Antibody replacements against a LicD family protein

The target is a bacterial LicD family protein, possibly a single domain of it: MIPELIEIARSPWPILPAGIHRADFAAVERRFASNKKRRELFGGLIEASRILNRAGCQHLFLDGSFVTKKPIPNDYDVCWDPHGVDRQLMDPVFFDFRNNRAAQKERFGGEFFPSTSQASPFGPSFLEFFQIEKSSGKQKGIIKVQLDADSLLS

The starting antibody Fv, with heavy (H:) and light (L:) chains each numbered sequentially, is: VH: QVQLVQSGAEVKKPGSSVKVSCKASGYTFTSYGISWVRQAPGQGLEYLGYIDIDSDMKNYNDKFKGRVTITADKSTSTAYMELSSLRSEDTAVYYCARTENYGGGLAIDVWGQGTMVTVSS VL: DVVMTQSPLSLPVTLGQPASISCRSSQSSLDANGKPNLYWFQQRPGQSPRRLIYKVSNRDSGVPDRFSGSGSGTDFTLKISRVEAEDVGVYYCMQSDFFSITFGQGTKLEIK

The two are predicted to dock like this:
């Protein structure tokens, strides 16, 4: 269930309240795919999620300006869970970090990170990192989507 | 004080299996992964596979997929590599190596002392 | 998939002279911060490998400043400004992504 977005100091847009919020892609679509740009981003998210699921990824975490009140978000951020993933089935684009992940953005509209990897030396995992709101340093929410049996991925 | 101590040398016959242990100390075992790398006499380094201790995610070099099994025991801070269906070409020193998983890439930083495995008839 | 090619494979050097080792990758690998996943290791005779350089150009703790790494994209270089007797050994480059690690063939450095 995706909670109502909240305002916090120094954030330009309302954001998800702290916590890992479980939802399916149908709920994500209803809440966040409200205009032409957002529908394009959502389409790319679905395509990438199908490829990840085919490679064995069981769930992912959705973040970035897409899950905020920003009217025209540039992209979205995904932390994909590496448990159960067969490296041989993974599309190489998910390992392509060149030019700030330009190939990922061009193909899917978003950026993709393995959830368990550290975001900086001795720092938090990407999953932890994406639960921190940059301008305030406060905790923010992230959406967990279970990929197996999701109605929009079949 | 980071240390990886491997089990002793092994002499094996073709067709058998070997299991090498790697005991870690001096750091939080679950905060890092372990890679396995071998080196045949006079040859270069060859990656076998990797385990992320916390998540139990594993990956193997395709050349050895089906013959290599990598495991870990969090309670004893010990990683294991088992190589089956041994052949004379598997004669090598086998290393475990602590591996940082940073920024979406693997980075070996500390190596064990190595375990000589000799396969001869 | 990834192939790492080192040159030269054998490098005889006079004490006190510079040495340079080239490493080329068949495909680029960057971390999430845009830094290449490229590392250099030294293996002295009879010893385990030791990391010298991480993320292209950062010296590991205890590595003398005569060692330096550079490069970008798919082409990387390890330099030793003044070779000392203790530098004898085999040098390996390594590239990785999240799931895999690939080593170069090694460059054997010898004092002539």
């Amino acid at each position: 269930m995706i909670p109502e977005l909240i305002e916090i100091a120094r954030s330009p847009w309302p954001i998800l309240p702290a916590g890992i919020h479980r939802a399916d892609f149908a709920a994500v679509e209803r809440r966040f795919a409200s205009n032409k740009k957002r529908r394009e981003l959502f389409g790319g998210l679905i395509e990438a999620s199908r490829i990840l699921n085919r490679a064995g990824c069981q769930h992912l975490f959705l973040d970035g300006s897409f899950v905020t009140k920003k009217p025209i978000p540039n992209d979205y951020d995904v932390c994909w869970d590496p448990h159960g993933v067969d490296r041989q089935l993974m599309d190489p684009v998910f390992f392509d970090f060149r030019n700030n992940r330009a190939a990922q953005k061009e193909r899917f509209g978003g950026e993709f990170f393995p959830s368990t990897s550290q975001a900086s030396p001795f720092g938090p995992s990407f999953l932890e990192f994406f639960q921190i709101e940059k301008s305030s340093g406060k905790q923010k929410g992230i959406i967990k989507v279970q990929l197996d049996a999701d109605s929009l991925l079949s | 004080q980071v240390q990886l101590v491997q089990s002793g040398a092994e002499v094996k016959k073709p067709g058998s299996s070997v299991k090498v242990s790697c005991k870690a100390s001096g750091y939080t075992f679950t905060s890092y992964g372990i890679s396995w790398v071998r080196q045949a006499p006079g040859q270069g380094l060859e990656y076998l596979g990797y385990i992320d201790i916390d998540s139990d995610m594993k990956n193997y070099n395709d050349k050895f997929k089906g013959r290599v099994t990598i495991t870990a025991d969090k309670s004893t801070s010990t990683a294991y590599m088992e190589l089956s269906s041994l052949r004379s070409e598997d004669t090598a020193v086998y290393y475990c190596a602590r591996t940082e998983n940073y920024g979406g890439g693997l980075a070996i930083d500390v190596w064990g002392q190595g375990t000589m495995v000799t396969v001869s008839s | 998939d990834v192939v790492m090619t080192q040159s030269p494979l054998s490098l005889p050097v006079t004490l006190g002279q510079p040495a340079s080792i080239s490493c080329r990758s068949s495909q680029s690998s960057l971390d999430a911060n845009g830094k290449p996943n490229l590392y250099w290791f030294q293996q002295r005779p009879g010893q385990s490998p030791r990391r010298l350089i991480y993320k292209v150009s950062n010296r590991d703790s205890g590595v003398p400043d005569r060692f330096s790494g550079s490069g970008s994209g798919t082409d990387f270089t390890l330099k030793i400004s003044r070779v000392e007797a203790e530098d004898v050994g085999v040098y390996y480059c390594m590239q990785s992504d999240f799931f895999s690690i690939t080593f170069g063939q090694g460059t054997k450095l010898e004092i002539k």

Every structure here is computed, and every binding outcome is inferred from those structures rather than measured.

Problem: What does H:p.Glu100Leu, in CDR-H3, do to the starting design?

Solution: Predicted affinity rises, and this mutant becomes the running best. H:Glu100 only grazes target Gln118 and Pro121, and the leucine grazes Gln118 alone. Elsewhere, H:Tyr102 stops packing against target Gln118, and L:Phe98 against target Phe95. The contacts do not explain the gain, though shedding a charge with no evident partner may help.

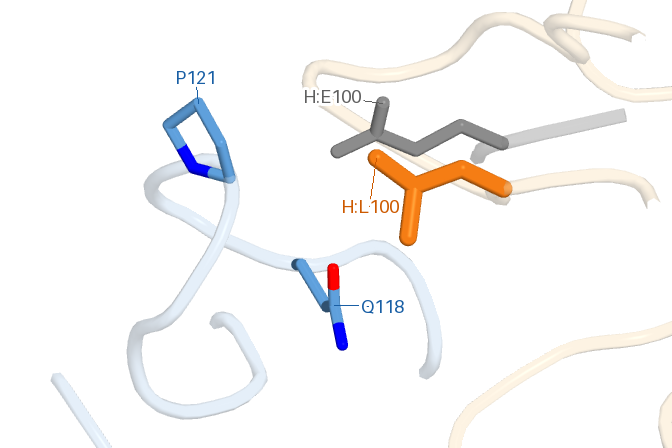
H:p.Glu100Leu is shown with the old side chain in gray, the new one in orange, and target Gln118 and Pro121 in blue. In every panel, a dashed line is a polar contact in that particular model; the text follows the consensus of the predictions, so the two can differ.

Problem: How does L:p.Asp31Phe, in CDR-L1, compare with the running best?

Solution: It is expected to be a much weaker binder and is set aside. L:Asp31 just brushes target Phe97, and the mutant cannot be placed reliably on the target. The small, polar aspartate may support a loop shape that a bulky ring disturbs.

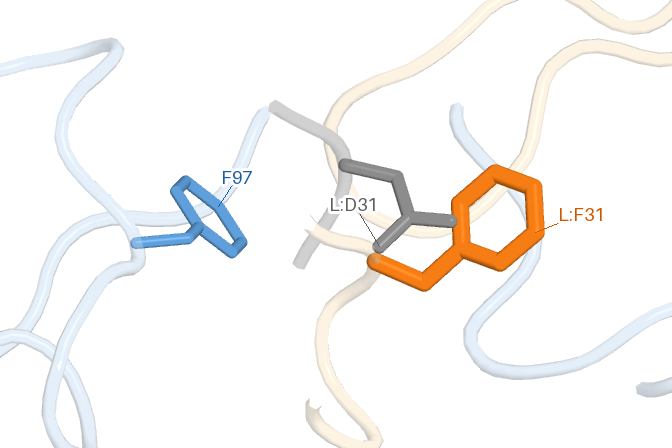
L:p.Asp31Phe is shown with target Phe97.

Problem: What follows from H:p.Gly103Tyr, in CDR-H3?

Solution: Predicted affinity falls sharply, so the glycine stays. The backbone of H:Gly103 hydrogen-bonds to target Ser117 and to the backbone of target Gln118, whereas the mutant has no dependable binding geometry. Having no side chain probably lets glycine turn tightly and bring the main chains together.

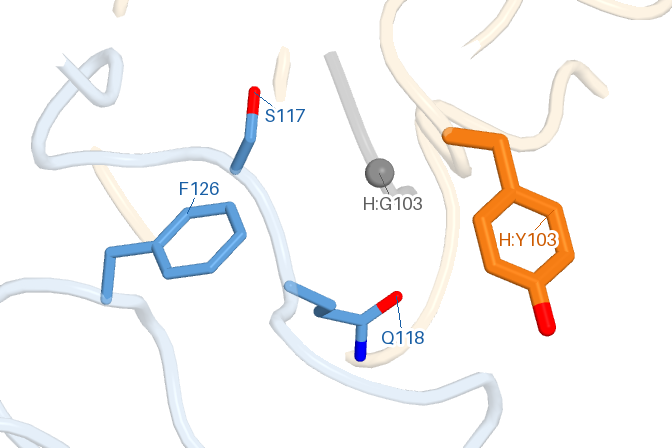
H:p.Gly103Tyr is shown with target Ser117, Gln118 and Phe126.

Problem: H:p.Tyr102Leu trades a CDR-H3 ring for an aliphatic side chain. How does it fare?

Solution: The replacement is predicted to be very harmful and is dropped. H:Tyr102 rests against target Ser120 and Pro121. With leucine the modelled complex is too uncertain to read, so the cause is unclear, although a poor match in shape is possible.

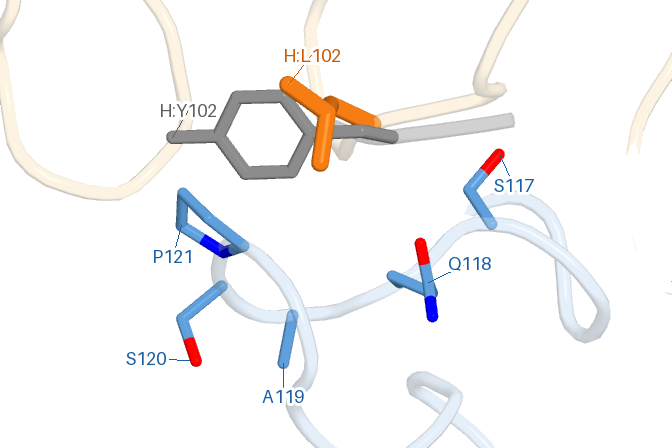
H:p.Tyr102Leu is shown with target Ser117 through Pro121.

Problem: What is the effect of H:p.Gly105Asp, further along CDR-H3?

Solution: It is predicted to destabilize the complex greatly, and the running best stands. H:Gly105 hardly reaches target Ser117, yet the mutant has no trustworthy placement. With so little direct contact to lose, the likelier cause is that a charged side chain crowds or reshapes the loop.

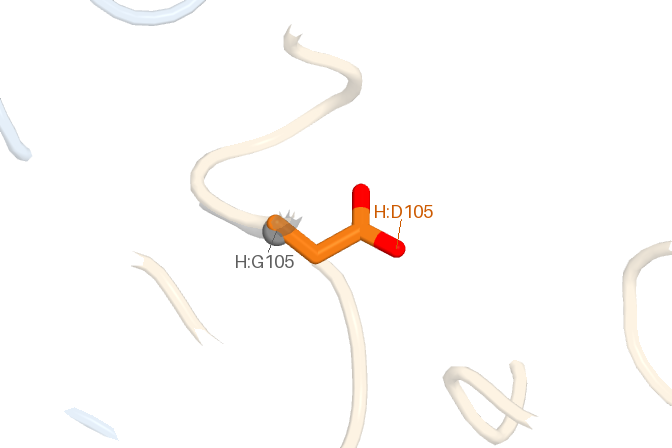
H:p.Gly105Asp is laid onto the earlier design's pose, with no target residue near enough to draw.

Problem: In CDR-L3, how does L:p.Phe98Ile perform?

Solution: This mutant is expected to be a stronger binder and becomes the running best. L:Phe98 lies against target Pro82, Pro114 and Ser117, while isoleucine keeps the prolines and leaves the serine. A smaller hydrophobic group may fit the proline rings well enough while freeing room where CDR-H3 meets Ser117.

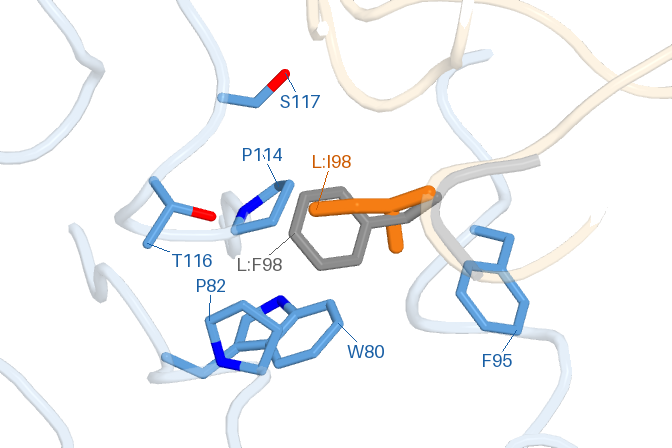
L:p.Phe98Ile is shown with target Trp80, Pro82, Phe95, Pro114, Thr116 and Ser117.

Problem: What happens with H:p.Asn101Leu, in CDR-H3?

Solution: Predicted affinity is far lower, and the asparagine is retained. H:Asn101 packs against and hydrogen-bonds to target Ser117, and its backbone pairs with that of target Gln118. No reliable complex emerges for the mutant. Leucine is similar in size but its side chain cannot hydrogen-bond, which suggests that the polar amide matters.

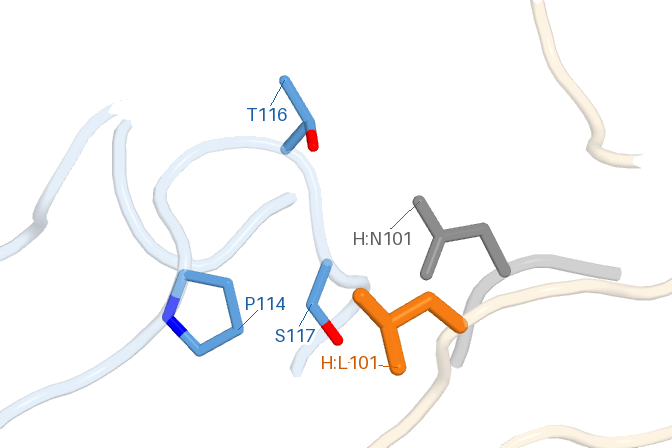
H:p.Asn101Leu is shown with target Pro114, Thr116 and Ser117.

Problem: How does the CDR-H3 replacement H:p.Tyr102Ile compare with the running best?

Solution: Predicted affinity is about the same, and the running best keeps its tyrosine. Isoleucine preserves the backbone hydrogen bond to target Ser117 and the packing against Ser120 and Pro121, while exchanging target Ala119 for Gln118. An aromatic ring therefore seems unnecessary. Since leucine fares so poorly, the exact shape of the side chain probably counts.

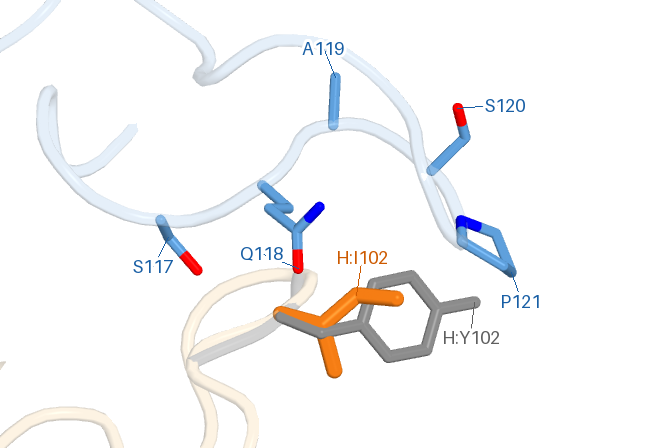
H:p.Tyr102Ile is shown with target Ser117 through Pro121.

Problem: H:p.Asn101Asp turns a CDR-H3 amide into a carboxylate. What results?

Solution: Predicted affinity falls, and the replacement is not kept. Aspartate makes the same contacts with target Ser117 and Gln118, but the backbone of H:Gly103 loses its hydrogen bond to Ser117. The added charge, or the missing amide donor, may unsettle the neighboring turn.

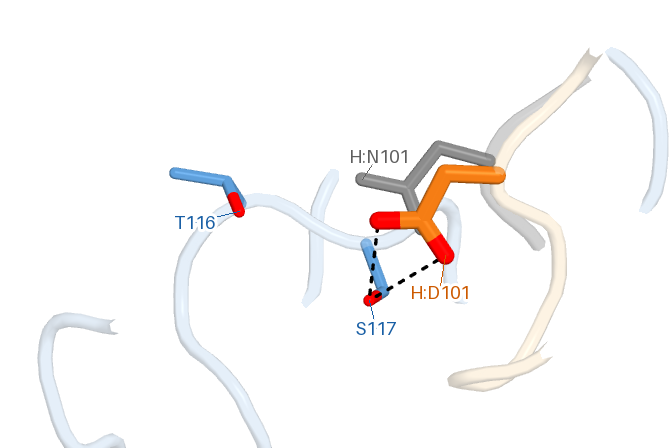
H:p.Asn101Asp is shown with target Thr116 and Ser117.

Problem: What does H:p.Tyr102Asn do in the same loop?

Solution: A much weaker binder is expected, so the tyrosine remains. H:Tyr102 covers target Ala119, Ser120 and Pro121 and bonds through its backbone to Ser117, but the mutant's position on the target is uncertain. A short polar side chain is probably a poor cover for this largely nonpolar stretch.

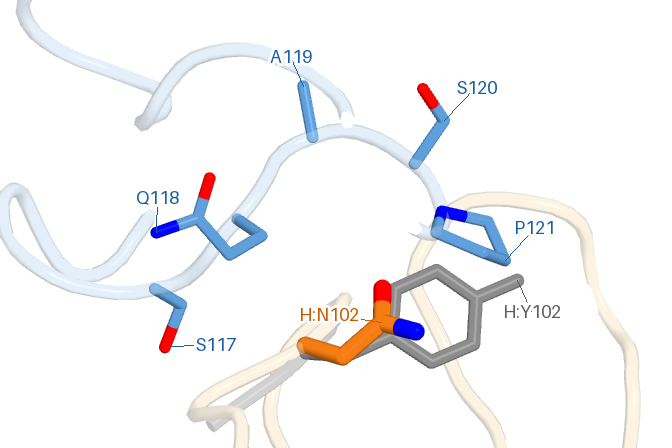
H:p.Tyr102Asn is shown with target Ser117 through Pro121.

Problem: How does the complex respond to L:p.Asp97Tyr, in CDR-L3?

Solution: The replacement is predicted to destabilize it severely and is discarded. L:Asp97 packs against target Arg87 and forms a salt bridge with it, whereas tyrosine merely skims target Arg87 and Pro92. Nearby, L:Ile98 trades target Pro114 for Arg87 and Phe95. L:Phe99 also loses target Val85, and H:Tyr102 loses target Ala119. Removing the charge pair is the likely main cost, and the shifted packing may add to it.

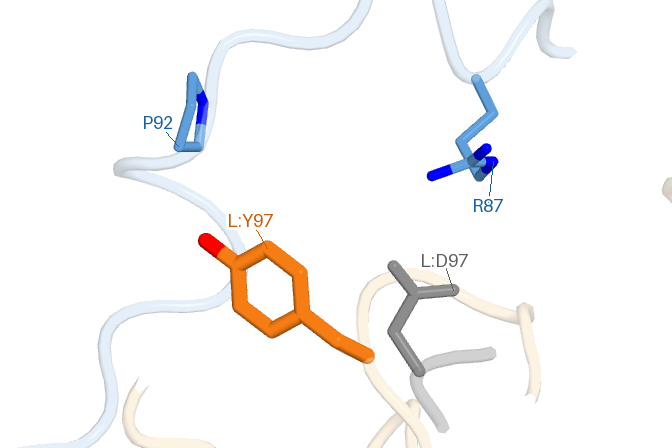
L:p.Asp97Tyr is shown with target Arg87 and Pro92.

Problem: L:p.Leu30Val shortens a CDR-L1 side chain. What is the outcome?

Solution: The replacement is predicted to be helpful and joins the running best. L:Leu30 packs against target Arg98, and valine meets target Phe97 as well. Elsewhere, L:Ile98 gains target Phe95, while L:Asp97 loses its packing against target Arg87 but keeps the salt bridge. The compact valine may let the light chain settle more snugly against the target's aromatic rings.

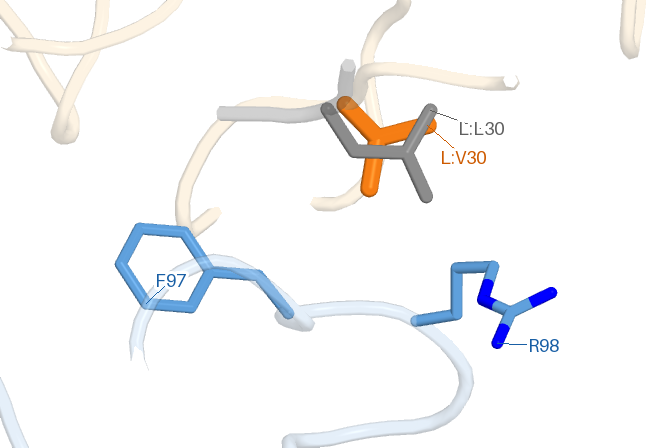
L:p.Leu30Val is shown with target Phe97 and Arg98.

Problem: With L:Val30 in place, how does H:p.Asn101Asp fare in CDR-H3?

Solution: Predicted affinity is again lower, leaving the running best unchanged. Aspartate retains the side-chain hydrogen bond and packing with target Ser117, along with the backbone pairing to target Gln118. However, the backbone hydrogen bonds to Ser117 vanish at this position and at H:Tyr102, H:Gly103 and H:Gly104. This supports the idea that the neutral amide helps organize the loop around the serine.

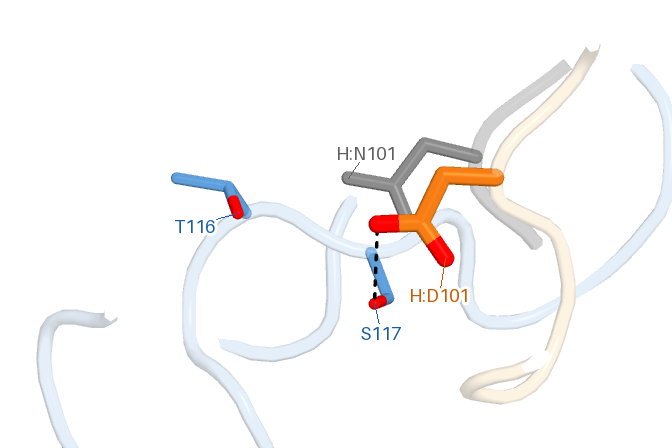
H:p.Asn101Asp is shown with target Thr116 and Ser117.

Problem: What does H:p.Asn101Thr do at that CDR-H3 position?

Solution: It is predicted to be highly harmful and is not carried forward. Threonine keeps only the backbone pairing with target Gln118 and gives up the contacts with Ser117. H:Tyr102 also loses its hydrogen bond to target Ser117 and its packing against Ala119. Polarity alone seems insufficient, perhaps because the short, branched threonine lacks the amide's reach and geometry.

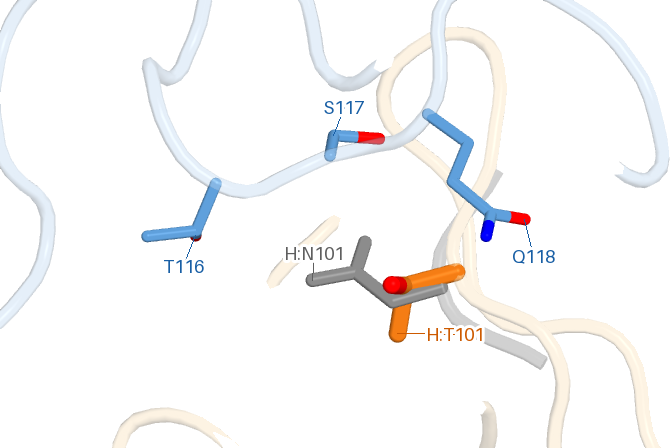
H:p.Asn101Thr is shown with target Thr116, Ser117 and Gln118.

The best design in the series carries H:p.Glu100Leu, L:p.Phe98Ile and L:p.Leu30Val. Its interface is modelled with confidence, and its predicted affinity is far higher than that of the start. Its sequence is: VH: QVQLVQSGAEVKKPGSSVKVSCKASGYTFTSYGISWVRQAPGQGLEYLGYIDIDSDMKNYNDKFKGRVTITADKSTSTAYMELSSLRSEDTAVYYCARTLNYGGGLAIDVWGQGTMVTVSS VL: DVVMTQSPLSLPVTLGQPASISCRSSQSSVDANGKPNLYWFQQRPGQSPRRLIYKVSNRDSGVPDRFSGSGSGTDFTLKISRVEAEDVGVYYCMQSDIFSITFGQGTKLEIK

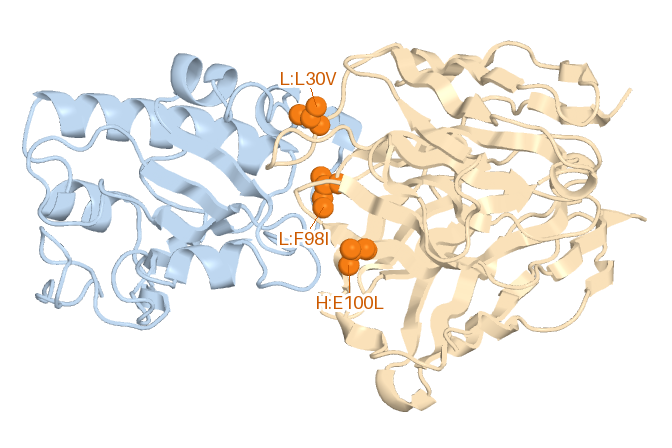
The whole final complex is shown with the target in pale blue, the binder in pale orange, and side chains that differ from the start as orange spheres.

Against this target, the predictions favor a CDR-H3 whose backbone, from H:Asn101 to H:Gly104, hydrogen-bonds to the target loop at Ser117 and Gln118. The neutral amide of H:Asn101 is preferred to leucine, threonine and aspartate. H:Gly103 and H:Gly105 are best left without the bulk or charge tried there. Against target Ser120 and Pro121, H:Tyr102 can give way to isoleucine, but leucine and asparagine are strongly disfavored. At the edge of the interface, uncharged H:Leu100 is preferred to glutamate.

On the light chain, the predictions favor compact, branched hydrophobic side chains: L:Val30 against target Phe97 and Arg98, and L:Ile98 against target Phe95 and Pro114. They also favor the acidic L:Asp97 opposite target Arg87. L:Phe99 lies against target Trp80, Pro82, Val85, Arg87 and Phe95, and L:Ala32 against target Phe97 and Phe126, although no mutant tests either position. Large aromatic replacements at L:Asp31 and L:Asp97 are best avoided, and a loop residue that makes little contact should not be assumed free to change.